The target is a tautomerase family protein from Pseudomonadota.

Target sequence: MPLVRISLLRGKSRAYRNAIAENVYQALRERFNVPEDDRFMVITEHDPEELIFSRSYMGMARTDDFVLIQLTVSNTRTQAQKNALYARIVERLQQDPGIAPDDVMISLVEGDKGNWSFGQGLAQYVM

Starting antibody Fv, with heavy (HC) and light (LC) chains each numbered sequentially: VH: EVQLVQSGAEVKKPGSSVKVSCKASGGDFRNHPMSWVRQAPGQGLEWMGVIVPLFGSTDYAQKFQGRVTITADESTSTAYMELSSLRSEDTAVYYCARMAYSTSSRDPSYWGQGTLVTVSS VL: NFMLTQPHSVSESPGKTVTISCTRSSGDIAVWGVQWYQQRPGSAPTTVIYRGDKRPSGVPDRFSGSIDSSSNSASLTISGLKTEDEADYYCQSIDAVTQSFVFGGGTKLTVL

The two are predicted to dock like this:
Amino acid sequence: MPLVRISLLRGKSRAYRNAIAENVYQALRERFNVPEDDRFMVITEHDPEELIFSRSYMGMARTDDFVLIQLTVSNTRTQAQKNALYARIVERLQQDPGIAPDDVMISLVEGDKGNWSFGQGLAQYVM
Amino acid sequence: EVQLVQSGAEVKKPGSSVKVSCKASGGDFRNHPMSWVRQAPGQGLEWMGVIVPLFGSTDYAQKFQGRVTITADESTSTAYMELSSLRSEDTAVYYCARMAYSTSSRDPSYWGQGTLVTVSS
Amino acid sequence: NFMLTQPHSVSESPGKTVTISCTRSSGDIAVWGVQWYQQRPGSAPTTVIYRGDKRPSGVPDRFSGSIDSSSNSASLTISGLKTEDEADYYCQSIDAVTQSFVFGGGTKLTVL
Repeated sequence: MPLVRISLLRGKSRAYRNAIAENVYQALRERFNVPEDDRFMVITEHDPEELIFSRSYMGMARTDDFVLIQLTVSNTRTQAQKNALYARIVERLQQDPGIAPDDVMISLVEGDKGNWSFGQGLAQYVM
Repeated sequence: EVQLVQSGAEVKKPGSSVKVSCKASGGDFRNHPMSWVRQAPGQGLEWMGVIVPLFGSTDYAQKFQGRVTITADESTSTAYMELSSLRSEDTAVYYCARMAYSTSSRDPSYWGQGTLVTVSS
Repeated sequence: NFMLTQPHSVSESPGKTVTISCTRSSGDIAVWGVQWYQQRPGSAPTTVIYRGDKRPSGVPDRFSGSIDSSSNSASLTISGLKTEDEADYYCQSIDAVTQSFVFGGGTKLTVL
């Protein structure tokens, strides 16, 4: 159900990148009740000219550890549930791999069940 | 440096409303949330709500939901807090504050000087 | 929702050191941080520590803050205690789920 895109600057280890993916997935399990095996994630590393971000927007103190997390999810959650997800992602990422909260930016996009095709050219959620 | 200057003290009757102003200077008013906090005599600090002036979006403490309205005027860099259906227990000093977020603030919290609102029969 | 718990009062002699605790009942205090406010009688609160351990300009270096993740608590420490430090002290943190600010109950510091 959730599609996750994770963007960060080049230079982190595989273990570091895997920790980000794992902890975002676990936060989705805990707060959005995402089923086991419902895991679709893309991790991309960027040179500095290809990931451009404000270090200070909204009073942030961002570093080169900045990570952009884009989530595409069903439109079935309340604002309180979304806030709980954002908070849980930040808590987990500070614990492992040690990313400061100011460096975690989350963009969440909601869609209807008909906006997914898992394959075969079919919309499985509306069949 | 941010400075917050509030309107003067008010004496109100039960059942009426009060509107307190908070003029900000020395900062980016539009993009910074402005909170309202009150303190009854001899009591602690109690958060009432917040506004993000850029969008006019607000969040209110559950205790005040339905009685408090927070607004902002970008052209004058002024936030307002209106509390209706006043009771004697609403007697307090009311502060505006540009509060530091735990993870996001480069700057400390800034507080207005406070506005005493007295509700007496 | 969570609570921030502070001692009701503390006292200590001039020149000594006092520590005021602030314990967060849920949610990681190291992630969300703590602000500390000093309020003298009849005055507005002023910030003495923010983000757990940072001092605003003009705050003496005898004020310091720390976070203890194992007890999920923050501490405000005032060394070289002066009579002018006699005030009420509040900790404050954020509830990220409700996007609301939470204050501790306050601690009255008496300088004997």

All structures and binding effects here are computed predictions, with no experimental measurements behind them.

## Variant 1

What does HC P33F + LC V97E do? HC Pro33 has no steady target contact, while LC Val97 rests against target Ala84 and makes a backbone hydrogen bond to target Asn83.

The variant is superior to the start by the score and becomes the running best. LC Glu97 trades that hydrogen bond for a salt bridge with target Arg31, and HC Phe33 grazes target Met58. HC Phe55 now also meets Met58, and LC Asp28 hydrogen-bonds to target Glu91 and Gln95. The charge pair plausibly helps, though neither replacement is tested alone.

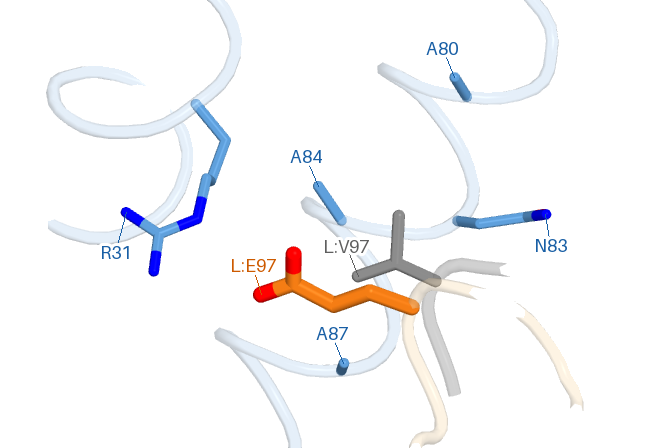
LC V97E is shown near target Arg31, Asn83 and Ala84, with the old side chain gray, the new one orange and target residues blue. In every panel, a dashed line is a polar contact in that particular model; the text counts only contacts that most of the models share.

## Variant 2

How does HC N31L + H32N fare? HC Asn31 brushes target Met58 and Gly59, and HC His32 just reaches that glycine.

By the score, it is inferior to the running best. HC Leu31 lies against target Met58, but HC Asn32 has no steady contact. The HC Phe55 packing and LC Asp28 hydrogen bonds disappear, which may outweigh the gain.

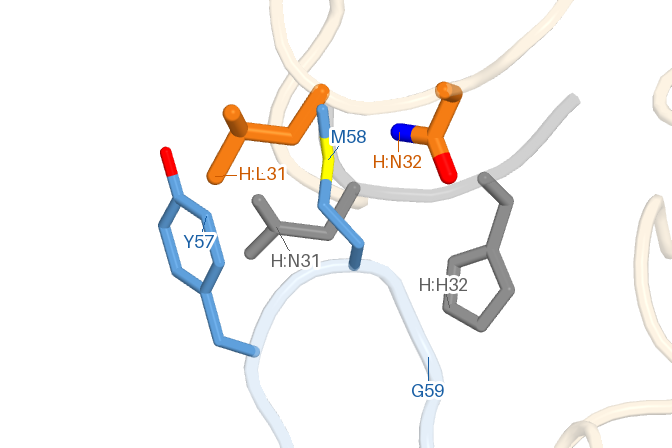
HC N31L + H32N is shown with target Tyr57, Met58 and Gly59.

## Variant 3

What about HC N31L + F33W + S105N? The old residues make only light contacts: HC Asn31 with target Met58 and Gly59, HC Phe33 with Met58, and HC Ser105 with target Asp102.

This combination scores as inferior. HC Leu31 meets target Tyr57 and Met58, HC Asn105 skims target Gly59 and Asp102, and HC Tyr101 engages target Met58 and Met60. However, HC Trp33 and Phe55 hold no steady contact with Met58, suggesting that tryptophan fits poorly.

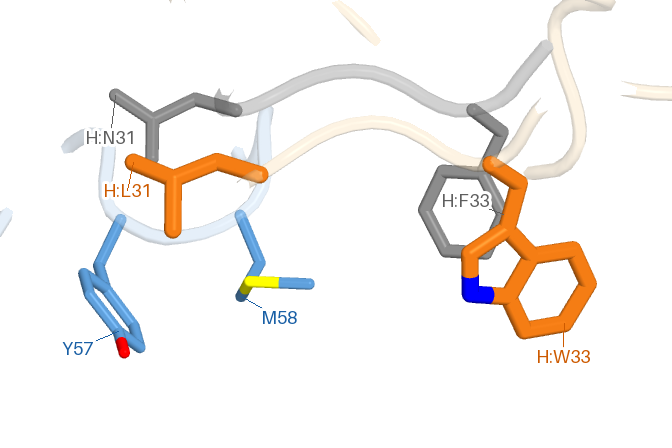
HC N31L + F33W is shown beside target Tyr57 and Met58.

## Variant 4

What happens with HC F33V alone, replacing the ring that grazes target Met58?

The result is inferior by the score. HC Val33 has no steady contact and HC Phe55 leaves Met58, although HC Arg106 gains a hydrogen bond to the target Met60 backbone. Valine is probably too short to support the packing around Met58.

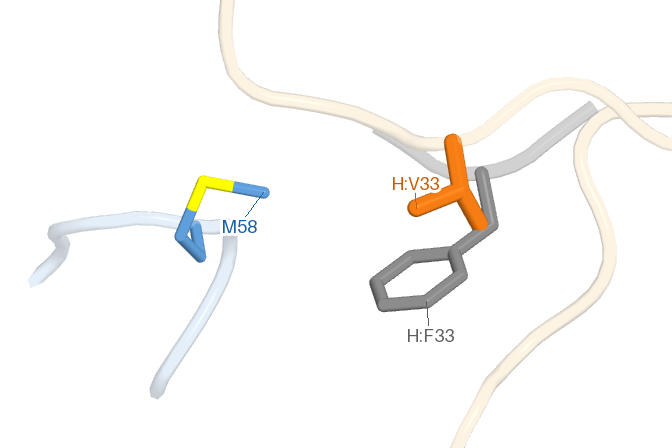
HC F33V is shown with target Met58.

## Variant 5

How does HC N31D + F33Y + A100N compare? HC Asn31 and Phe33 lightly touch target Met58, the former also target Gly59, while HC Ala100 has no steady contact.

Superior by the score, it becomes the running best. HC Asp31 and Tyr33 both settle against Met58, and HC Asn100 finds no steady partner. Fuller packing around the methionine may explain the gain, but this variant cannot apportion the credit.

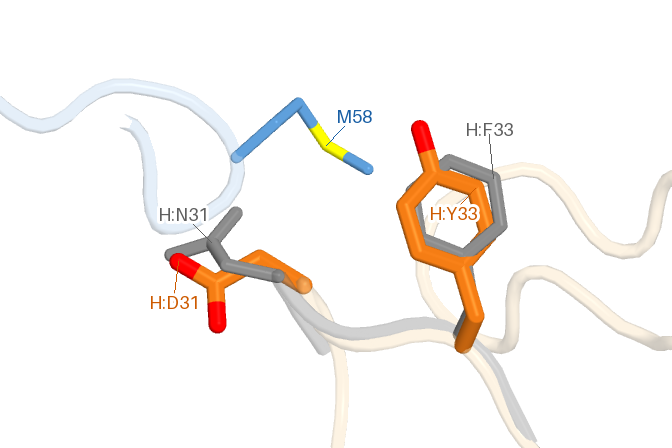
HC N31D + F33Y is shown with target Met58.

## Variant 6

What follows from HC D31F + HC S102R + LC Q99Y? HC Asp31 rests on target Met58, HC Ser102 hydrogen-bonds to target Asp102, and LC Gln99 brushes target Asn83.

The variant is far inferior by the score. The antibody cannot be placed reliably on the target, so there are no new contacts to interpret. Three bulkier side chains may crowd the interface, but the cause is unresolved.

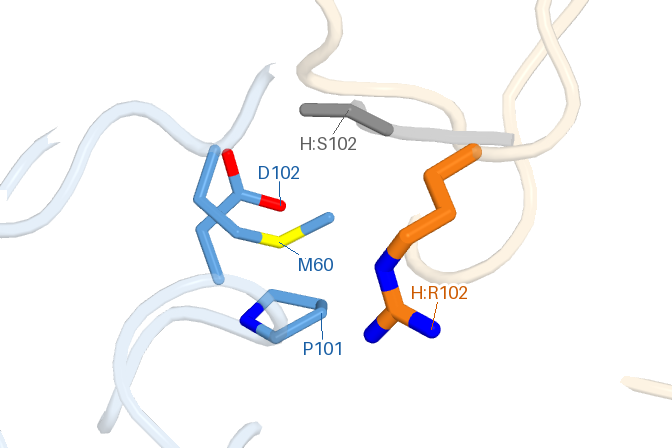
HC S102R is shown with target Met60, Pro101 and Asp102.

## Variant 7

What does HC Y33F do to the design, given that HC Tyr33 lies against target Met58?

Removing the hydroxyl leaves it inferior by the score. HC Phe33 only grazes Met58. This single replacement shows that tyrosine is preferred here, perhaps for closer packing, since no hydrogen bond from its hydroxyl to the target is seen.

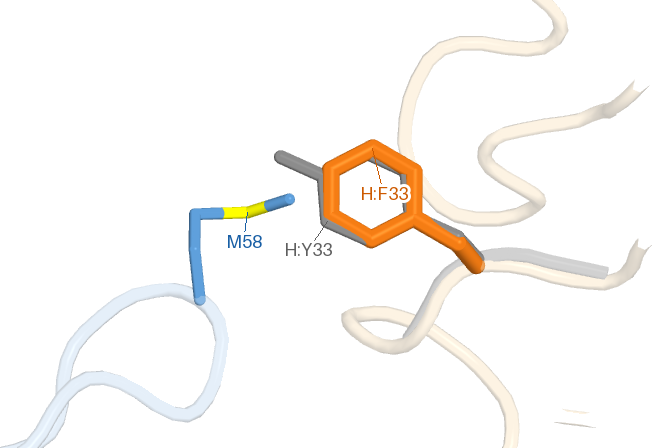
HC Y33F is shown beside target Met58.

## Variant 8

How does HC Y33L + F55A + T103V fare? HC Tyr33 and Phe55 both press on target Met58, and HC Thr103 skims target Pro101 and Asp102.

It scores as far inferior. HC Val103 sits against Pro101, but neither HC Leu33 nor Ala55 holds a contact, and LC Asp28 loses target Glu91. Aromatic rings pair well with methionine's polarizable sulfur, so losing both is a likely cost.

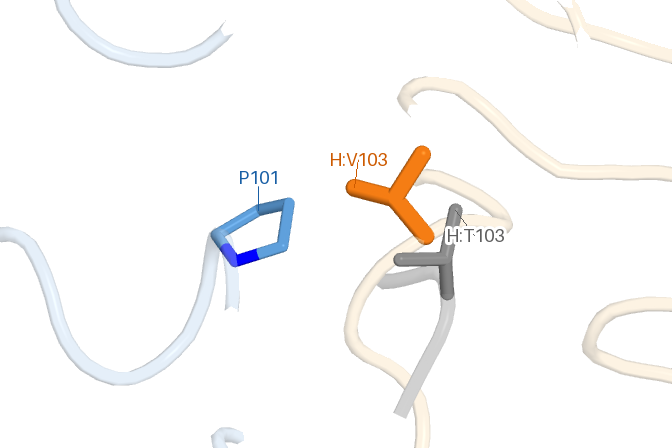
HC T103V is shown with target Pro101.

## Variant 9

What comes of HC D31L + LC E97K? HC Asp31 contacts target Met58, while LC Glu97 pairs with target Arg31 and rests on target Ala84.

By the score, this pair is far inferior. HC Leu31 meets target Tyr57 instead. LC Lys97 keeps Ala84 and makes a backbone hydrogen bond to target Asn83, but the salt bridge is gone, and LC Asp28 loses target Glu91. Reversing the charge near Arg31 probably contributes.

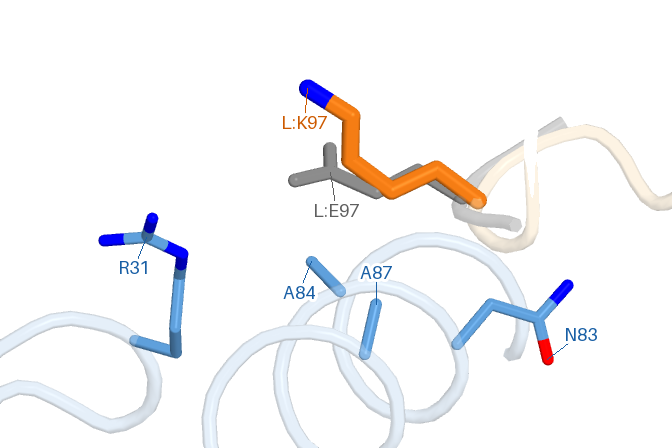
LC E97K is shown with target Arg31, Asn83, Ala84 and Ala87.

## Variant 10

What about HC S104G + LC D28E + LC V31Y? HC Ser104 rests on target Asp102, LC Asp28 hydrogen-bonds to target Glu91 and Gln95, and LC Val31 lies against target Glu91 and Gln94.

The variant is far inferior by the score. The antibody shifts, leaving LC Tyr31 without a steady contact and HC Gly104 grazing target Ala61 and Asp102. LC Glu28 forms salt bridges with target Arg31 and Arg88 but sits near the like-charged Glu91, which loses its hydrogen bond from LC Trp32. The new charge pairs apparently cannot offset a disturbed fit along this helix.

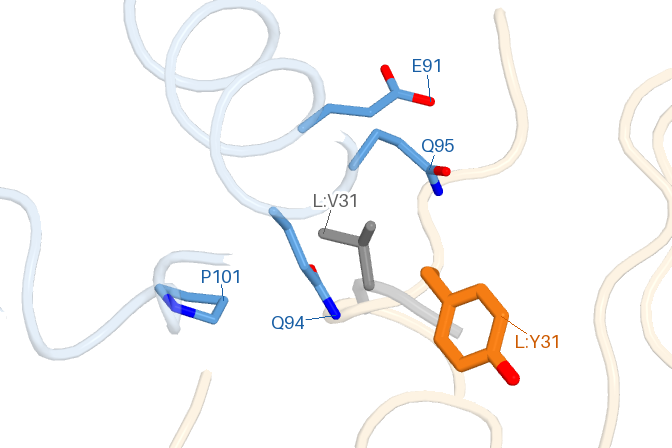
LC V31Y is shown with target Glu91, Gln94, Gln95 and Pro101.

## Variant 11

How does HC H32T + LC V31T + LC Q99L compare? HC His32 brushes target Gly59, LC Val31 contacts target Glu91 and Gln94, and LC Gln99 just reaches target Asn83.

The score marks it as far inferior. HC Thr32 has no steady contact, LC Thr31 adds target Val90, and LC Leu99 still grazes Asn83. LC Glu97 gains a backbone hydrogen bond to Asn83, while LC Asp28 loses its bond to target Gln95. These modest changes do not explain so large a drop.

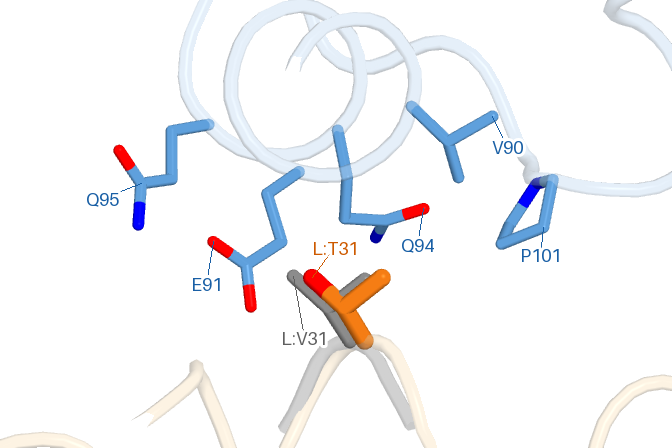
LC V31T is shown with target Val90, Glu91, Gln94 and Gln95.

## Variant 12

What does LC E97R do alone, where the glutamate pairs with target Arg31 and touches target Ala84?

It is inferior by the score. LC Arg97 keeps Ala84 and makes a backbone hydrogen bond to target Asn83, but the salt bridge is lost. This isolated replacement suggests that a negative charge facing Arg31 matters.

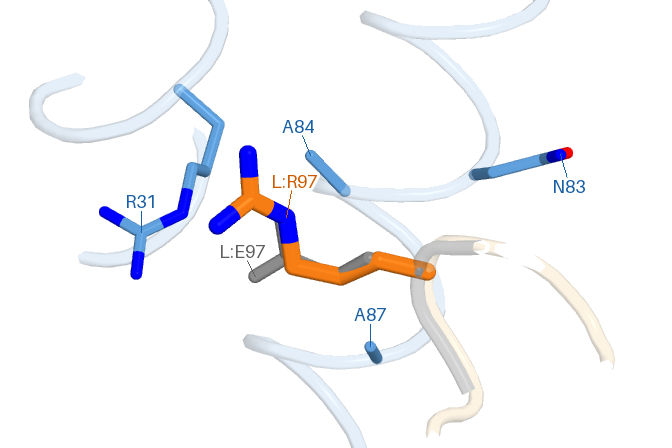
LC E97R is shown with target Arg31, Asn83, Ala84 and Ala87.

## Variant 13

What follows from HC S104Y + LC V31T + LC E97D? HC Ser104 contacts target Asp102, LC Val31 target Glu91 and Gln94, and LC Glu97 target Arg31 and Ala84.

The combination scores as inferior. HC Tyr104 moves onto target Ala100 and Pro101, and LC Thr31 adds target Val90. LC Asp97 retains Ala84 but forms no salt bridge. Aspartate may be too short to reach Arg31, though the other replacements could also cost something.

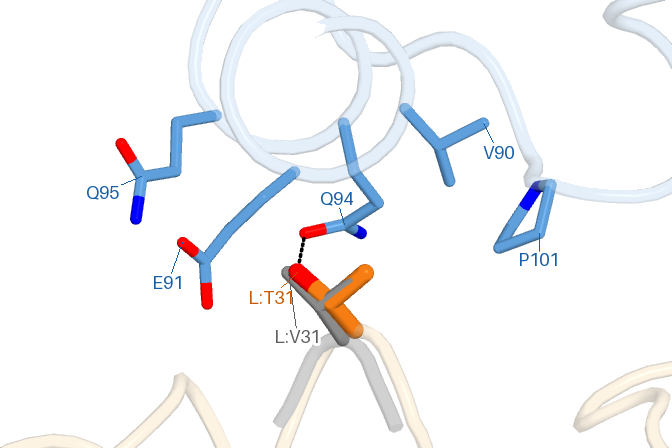
LC V31T is shown near target Val90, Glu91, Gln94 and Pro101.

## Variant 14

What happens with HC R106D, where the arginine has no steady target contact?

The variant is superior by the score and becomes the running best. HC Asp106 has no steady partner either, so contacts do not explain the gain. Longer-range electrostatics or a change in loop shape are possibilities.

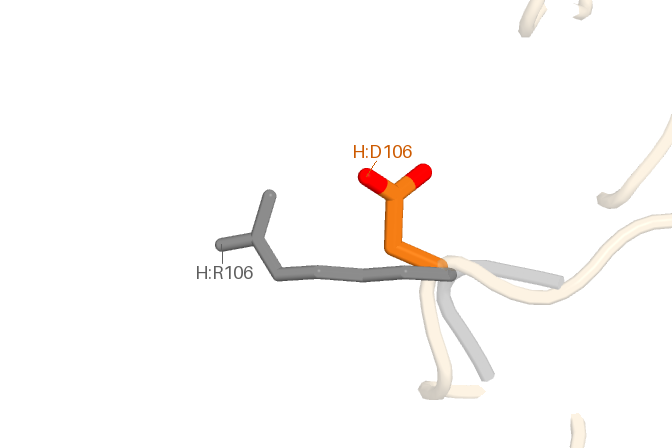
HC R106D is shown with no target residue close enough to draw.

## What the predictions favor

Variant 14 is the overall best, far superior to the start by the score, and its interface is confidently predicted. It carries HC N31D + P33Y + A100N + R106D and LC V97E.

Final sequence: VH: EVQLVQSGAEVKKPGSSVKVSCKASGGDFRDHYMSWVRQAPGQGLEWMGVIVPLFGSTDYAQKFQGRVTITADESTSTAYMELSSLRSEDTAVYYCARMNYSTSSDDPSYWGQGTLVTVSS VL: NFMLTQPHSVSESPGKTVTISCTRSSGDIAVWGVQWYQQRPGSAPTTVIYRGDKRPSGVPDRFSGSIDSSSNSASLTISGLKTEDEADYYCQSIDAETQSFVFGGGTKLTVL

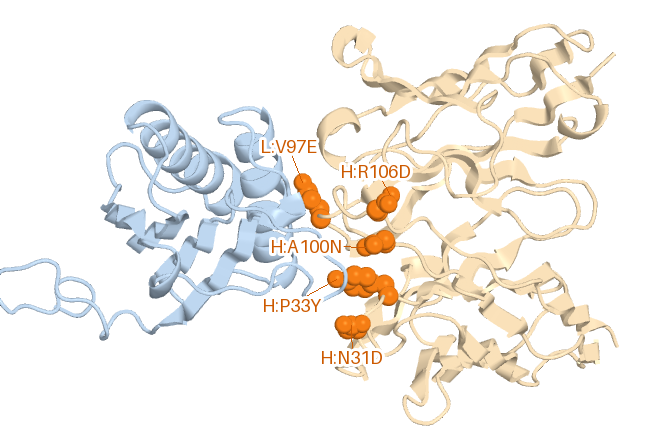
The final complex is shown with the target pale blue, the binder pale orange and side chains that differ from the start as orange spheres.

Around target Met58, the predictions favor aromatic and nonpolar packing from HC Tyr33, Val52 and Phe55, with tyrosine preferred at HC 33. Opposite target Arg31, they favor a long acidic side chain, LC Glu97. Aspartate is also preferred to arginine at HC 106, for unclear reasons.

Along the target helix from Ala87 to Gln95, the best design keeps LC Asp28 for hydrogen bonds, compact LC Val31 for packing and LC Trp32 for both. At target Asp102, it keeps the small polar HC Ser102 and Ser104. Individual needs are less certain here, since these residues are replaced only in combinations, and LC Trp32 not at all.

The predictions disfavor stripping the rings from around target Met58 and placing a positive charge at LC 97. More tentatively, they disfavor shortening that glutamate or adding bulk at LC 31, HC 102 or HC 104.